Side chain changes in a minibinder against an Enterococcus DUF4406 protein

The target is a DUF4406 domain-containing protein from Enterococcus.

Target sequence: MSPKVVISGSMDFQKEYKELVQSFESKGCVVIDYPKLSNNLAEEYPIILSNYFRNIEAADIFYLFNKEKNEMPGYIGAASFSELAYAVSQNLIHDKQIEIILAERPAENVPCSPEVKLWLQYEWLKIDNETDRF

Starting binder sequence: SLRGLPFEDKERILFATFVYPHAAGAYGRRPTAEEVLAYLRDSNDAEDRALAPFFRRDPRYQELLRRLE

The structures and binding changes for every variant are computed predictions, not measurements.

Trial 1 puts threonine in place of Asn44 and glutamine in place of Asp45 in a binder loop, and the pair decreases predicted affinity. In the starting design, Asn44 hydrogen bonds to the target's Asn70, while Asp45 forms a salt bridge with target Lys69 and a hydrogen bond with target Tyr75. The variant cannot be placed reliably on the target, and neither change can be blamed alone. The starting sequence remains the working design.

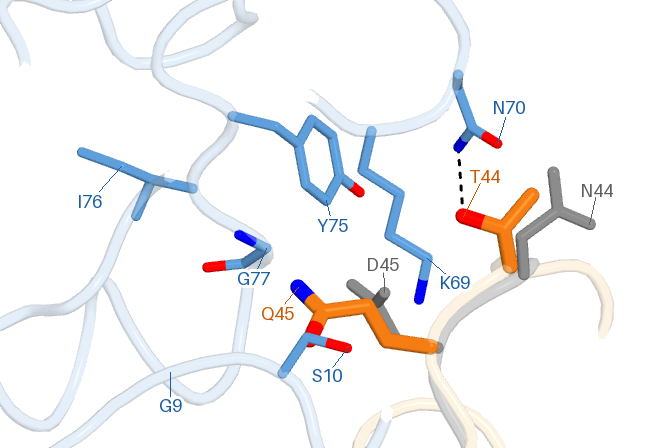
Threonine and glutamine in place of Asn44 and Asp45, with old side chains in gray, new ones in orange and target residues, including Lys69, Asn70 and Tyr75, in blue. Throughout, dashed lines are the polar contacts of just the one model drawn; the text counts only contacts that most of the models share.

In trial 2, tryptophan in place of Phe7 is predicted to make the binder hold the target no differently. Phe7, in the binder's first helix, has no consistent partner at this stage. The larger ring reaches the target's Ser50 and Phe53, but that contact brings no evident benefit, so phenylalanine stays.

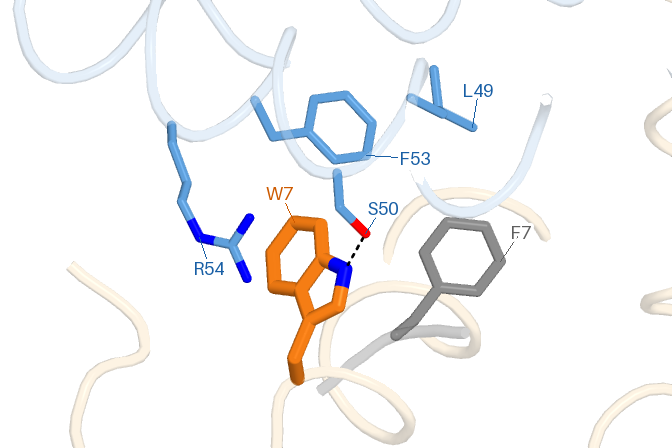
Tryptophan in place of Phe7 near target Ser50 and Phe53, with the old binder laid onto the new pose.

Alanine in place of the binder's Leu40, in trial 3, is expected to lower affinity. This second-helix leucine only grazes target Ala78, yet without it there is no dependable model of the complex. So small a contact hardly explains the loss, and the leucine may instead support the binder's own fold. It is retained.

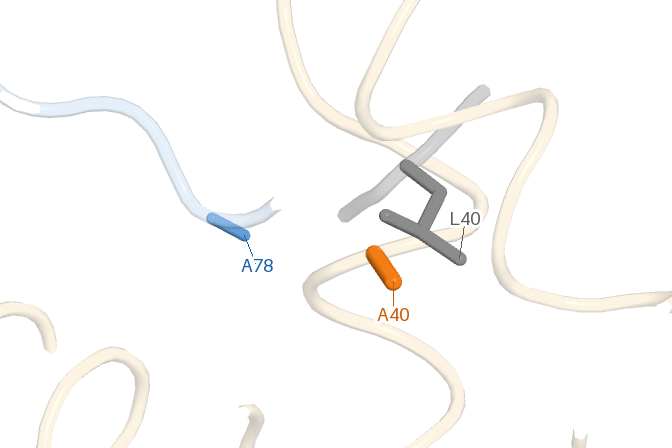
Alanine in place of Leu40, shown with target Ala78.

Trial 4 puts lysine in place of Glu47 in the binder's third helix, a change that greatly increases predicted affinity. Glutamate lies against the target's Met11 and Tyr45 and hydrogen bonds to the Met11 backbone. Lysine still rests on both, and on the target it also reaches Ala79, hydrogen bonds to Ser80 and the Gly9 backbone, and forms a salt bridge with Glu83. The site probably suits a long carbon chain ending in a positive charge, which complements Glu83 as glutamate cannot. Binder Ala46 also gains contact with target Met11, while binder Asp45 loses its salt bridge to target Lys69. Lys47 enters the working design.

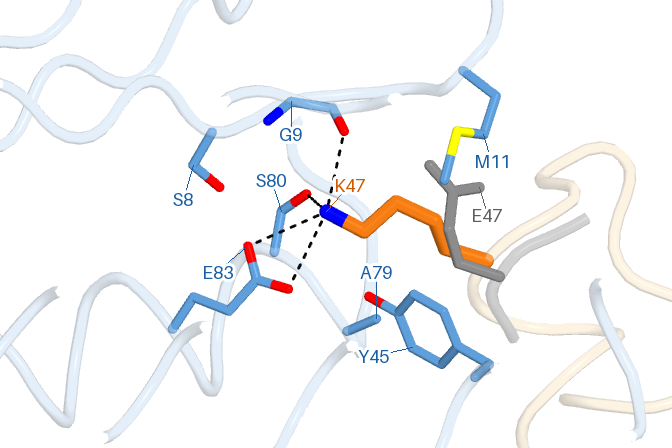
Lysine in place of Glu47 among target Gly9, Met11, Tyr45, Ser80 and Glu83.

In trial 5, histidine in place of Phe7 and threonine in place of Tyr39 make the binder's modelled binding far worse. In the working design, Phe7 now rests on target Ser50 and Phe53, and Tyr39, in the second helix, brushes target Pro111. Neither replacement keeps a stable contact. The binder shifts, and its His22 loses hydrogen bonds to the target backbone at Gly77 and Ala78. Either change could be responsible, and both are dropped.

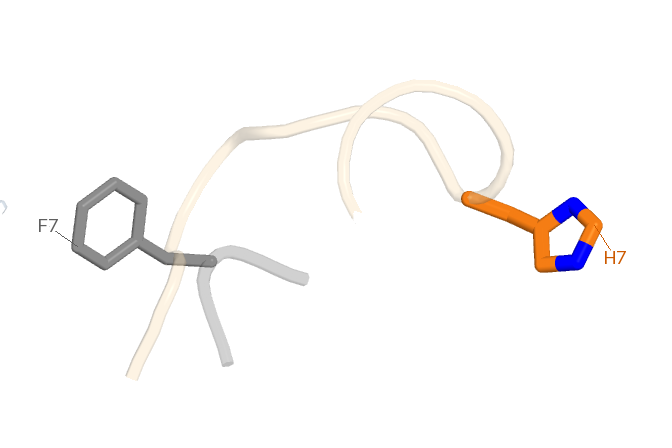
Histidine in place of Phe7, with the old binder laid onto the new pose and no target residue near enough to draw.

Valine in place of the binder's Leu14, in trial 6, is expected to leave affinity about the same. From the first helix, leucine touches target Tyr86, and valine touches target Phe53 and Ser82 as well. Either aliphatic side chain seems adequate for this largely aromatic patch, and the working design keeps leucine.

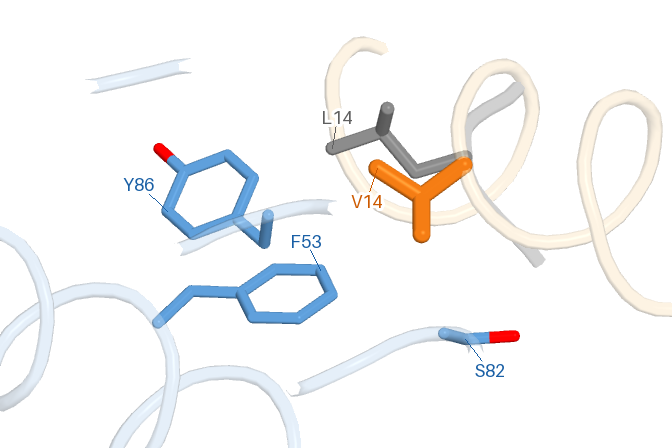
Valine in place of Leu14 beside target Phe53, Ser82 and Tyr86.

Trial 7 puts phenylalanine in place of Leu2 and methionine in place of Phe54 within the binder, and together they increase predicted affinity. Position 2, in the opening loop, has no steady partner with either residue. In the third helix, Phe54 touches target Pro46, whereas the flexible methionine reaches target Leu49 too. Binder Phe18 also gains contact with target Trp119, and binder Asp48 with target Gly77. A better methionine fit is plausible, but the trial does not separate the changes. Both are carried forward.

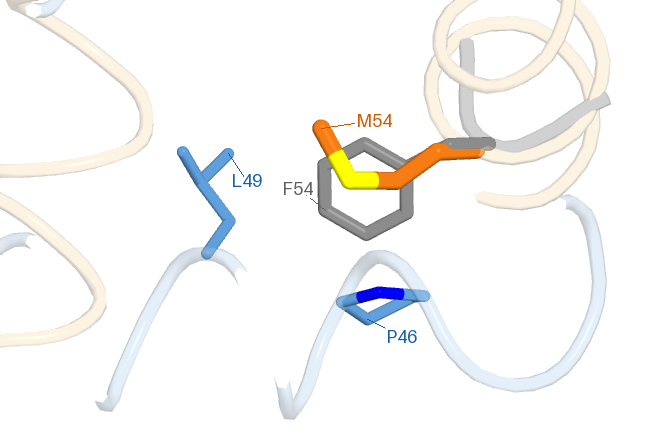
Methionine in place of Phe54 beside target Pro46 and Leu49.

In trial 8, tyrosine in place of Phe7 and serine in place of Phe15 make little difference to the binder's computed binding. Tyrosine gives up contact with target Phe53 but hydrogen bonds to target Glu57. Further along the first helix, Phe15 sits against target Leu49, Phe53 and Ser82, a patch that serine scarcely reaches, and binder Arg3 newly meets target His94. The ring at position 15 may be dispensable, or gains and losses may cancel. Neither change is kept.

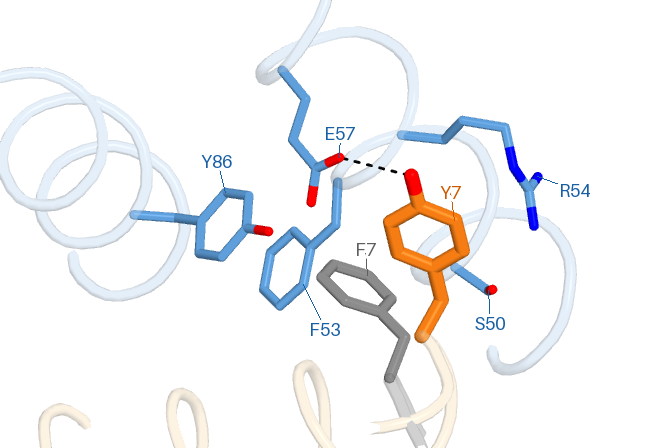
Tyrosine in place of Phe7 near target Phe53, Arg54 and Glu57.

Tryptophan in place of the binder's Asp45, in trial 9, is expected to lower affinity sharply. Aspartate lies against target Tyr75 and hydrogen bonds to it, while the tryptophan variant has no trustworthy bound arrangement. Together with trial 1, this suggests that the loop prefers a short acidic side chain here. Asp45 stays.

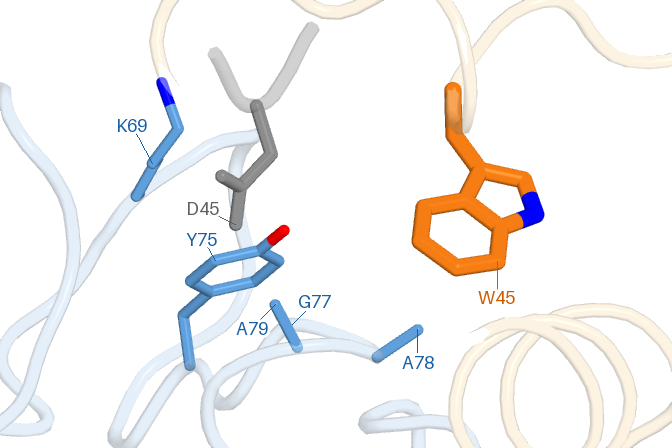
Tryptophan in place of Asp45 near target Lys69 and Tyr75, with the variant laid onto the earlier design's pose.

Trial 10 puts glutamate in place of Asp48 in the binder's third helix, which decreases predicted affinity. Both acids hydrogen bond to the backbone of target Ala78 and Ala79. The difference appears nearby, where binder Asp45 leaves target Tyr75 for target Ser10 and Met11. The extra methylene may preserve the local bonds at the cost of displacing the neighboring binder loop. The working design keeps aspartate.

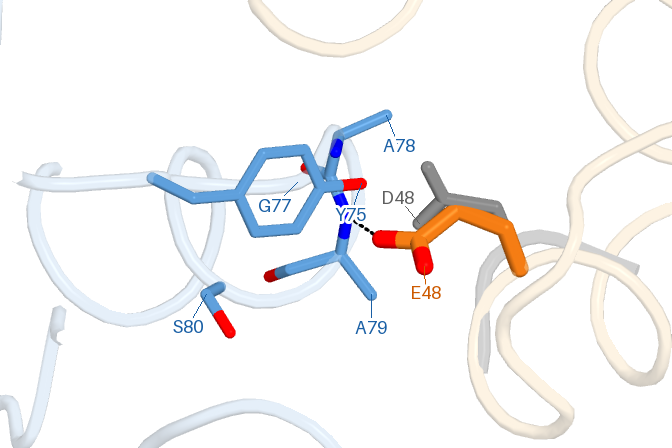
Glutamate in place of Asp48 beside target Gly77, Ala78 and Ala79.

In trial 11, glutamine in place of His22 and glutamate in place of Ala26, both in the binder's first helix, make modelled binding much worse. His22 hydrogen bonds to the target backbone at Ile76 and Ala78 and nestles among target Gly77, Phe81, Pro111 and Cys112. Glutamine keeps the Ile76 bond but loses the Ala78 bond and the contacts with Gly77 and Cys112. Glutamate loses alanine's contact with Pro111. Either lost fit could account for the result, and both changes are discarded.

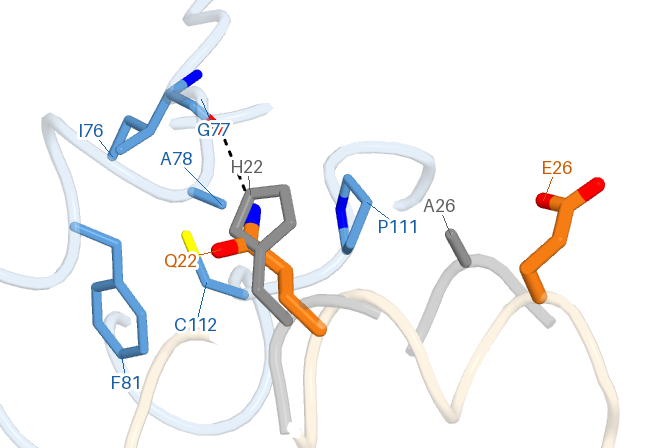
Glutamine and glutamate in place of His22 and Ala26 near target Ile76, Ala78, Phe81 and Pro111.

Valine in place of the binder's Phe15, in trial 12, is expected to raise affinity greatly. Locally it touches less, keeping target Phe53 but giving up Leu49 and Ser82. The gain appears at binder Arg3, which now hydrogen bonds to the target's Ile93 backbone, lies against His94 and forms a salt bridge with Asp95. A smaller residue may let the start of the binder settle closer, which would also fit the Arg3 contact seen with serine in trial 8. Unlike serine, valine still offers a nonpolar surface to Phe53. Val15 joins the working design.

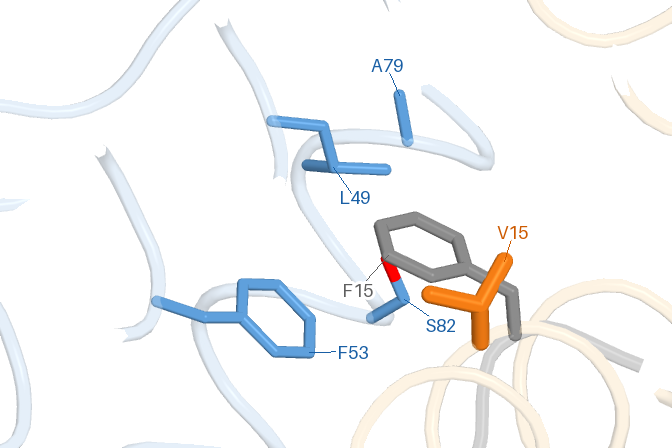
Valine in place of Phe15 near target Leu49, Phe53 and Ser82.

Trial 13 puts isoleucine in place of Glu11 in the binder's first helix, which does not appreciably alter predicted affinity. Both residues lie against target Ser50 and Phe53. The hydrogen bond to Ser50 disappears, as does the salt bridge between binder Glu8 and target Arg54, so these bonds may add little or be offset by nonpolar contact. Glu11 stays.

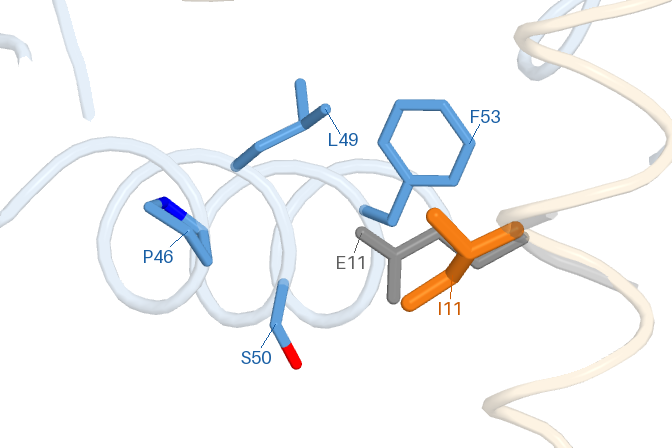
Isoleucine in place of Glu11 beside target Ser50 and Phe53.

In trial 14, arginine in place of Phe7 is predicted to make the binder hold the target less well. The phenyl ring now spans target Ser50, Phe53, Arg54 and Glu57. Arginine forms a salt bridge with Glu57, but it leaves Ser50 and Phe53 and brings its positive charge close to Arg54. Binder Phe2 and Arg3 also lose interactions with target Ile93, and Arg3 its bridge to target Asp95. Repulsion and lost contacts probably outweigh the new ion pair, and Phe7 remains.

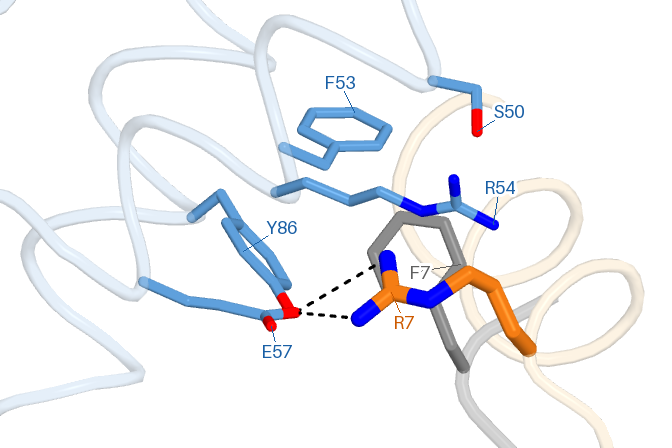
Arginine in place of Phe7 near target Phe53, Arg54 and Glu57.

Lysine in place of the binder's Phe18, in trial 15, is expected to leave affinity essentially intact. From the first helix, both residues contact target Phe81, Ser82, Ala85 and Trp119, and lysine adds a salt bridge to target Glu115. Its carbon chain apparently stands in for the ring, while the bridge may only repay the cost of partly burying a charge. The change is not adopted.

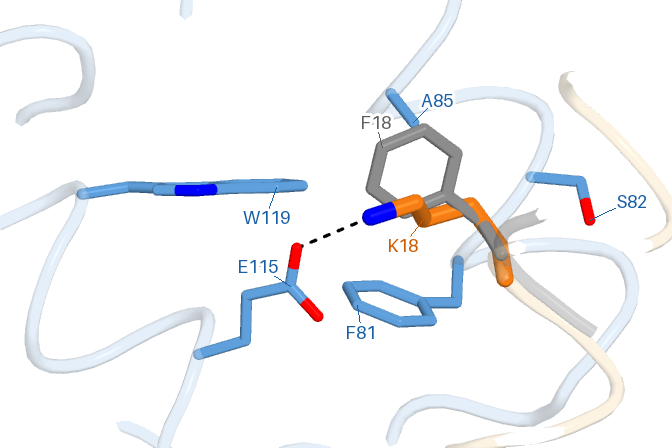
Lysine in place of Phe18 among target Phe81, Ala85, Glu115 and Trp119.

Trial 16 puts arginine in place of Lys10 in the binder's first helix, and computed affinity hardly moves. Lysine only skims target Tyr86 and His94, while arginine rests on His94 and pairs with target Glu57. Water competes strongly with surface salt bridges, which may explain the lack of gain. Lys10 is kept.

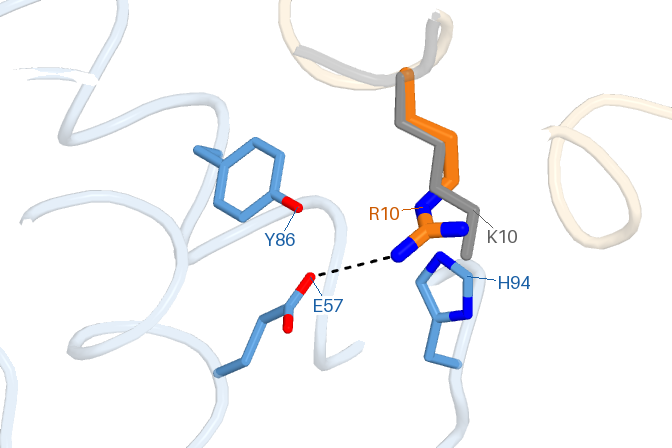
Arginine in place of Lys10 near target Glu57, Tyr86 and His94.

In trial 17, glycine in place of Asp48 makes the binder's predicted binding far worse. The hydrogen bonds to the backbone of target Ala78 and Ala79 vanish, leaving only a faint contact with Ala79. Binder Leu14 and Val19 also lose contact with target Ala85 and Ala78, respectively. Glycine probably removes an anchor and may loosen the helix as well. Given that glutamate also falls short, both the carboxylate and its reach seem to matter. Asp48 stays.

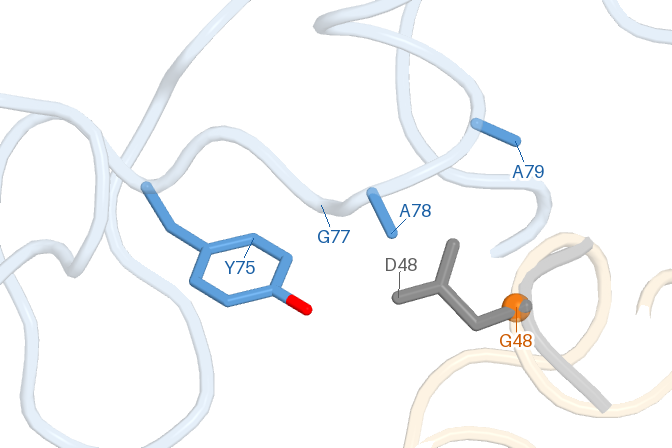
Glycine in place of Asp48 beside target Gly77, Ala78 and Ala79.

The best design of the series carries Phe2, Val15, Lys47 and Met54. It is predicted to bind far better than the starting design, and its interface is modelled with confidence.

Final binder sequence: SFRGLPFEDKERILVATFVYPHAAGAYGRRPTAEEVLAYLRDSNDAKDRALAPMFRRDPRYQELLRRLE

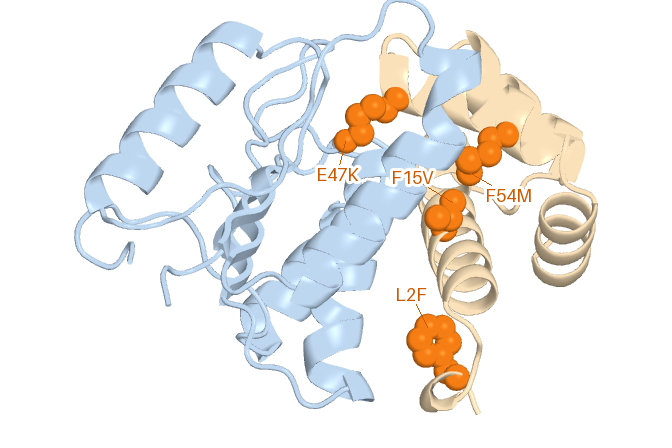
The whole final complex, with the target in pale blue, the binder in pale orange and side chains that differ from the start as orange spheres.

The predictions favor a binder with well-matched polar groups along the target's stretch from Tyr75 to Glu83. That means lysine at binder position 47 to meet Glu83, aspartate at 48 for the Ala78 and Ala79 backbone, and aspartate at 45 against Tyr75. Binder His22 and a small Ala26 fit the adjoining surface around target Pro111, although they are only tested together.

Along the target helix bearing Phe53, the predictions favor an uncharged aromatic ring at binder position 7 and a compact nonpolar residue at 15, which goes with binder Arg3 reaching target Asp95. Methionine at 54 and phenylalanine at 2 are favored as a pair. Binder positions 10, 11, 14 and 18 tolerate the replacements tried, and an added salt bridge does not by itself promise a gain. The changes to avoid, by these predictions, are an acid at 47, a longer or missing side chain at 48, bulk at 45, a positive charge at 7 beside target Arg54, and trimming binder Leu40 to alanine.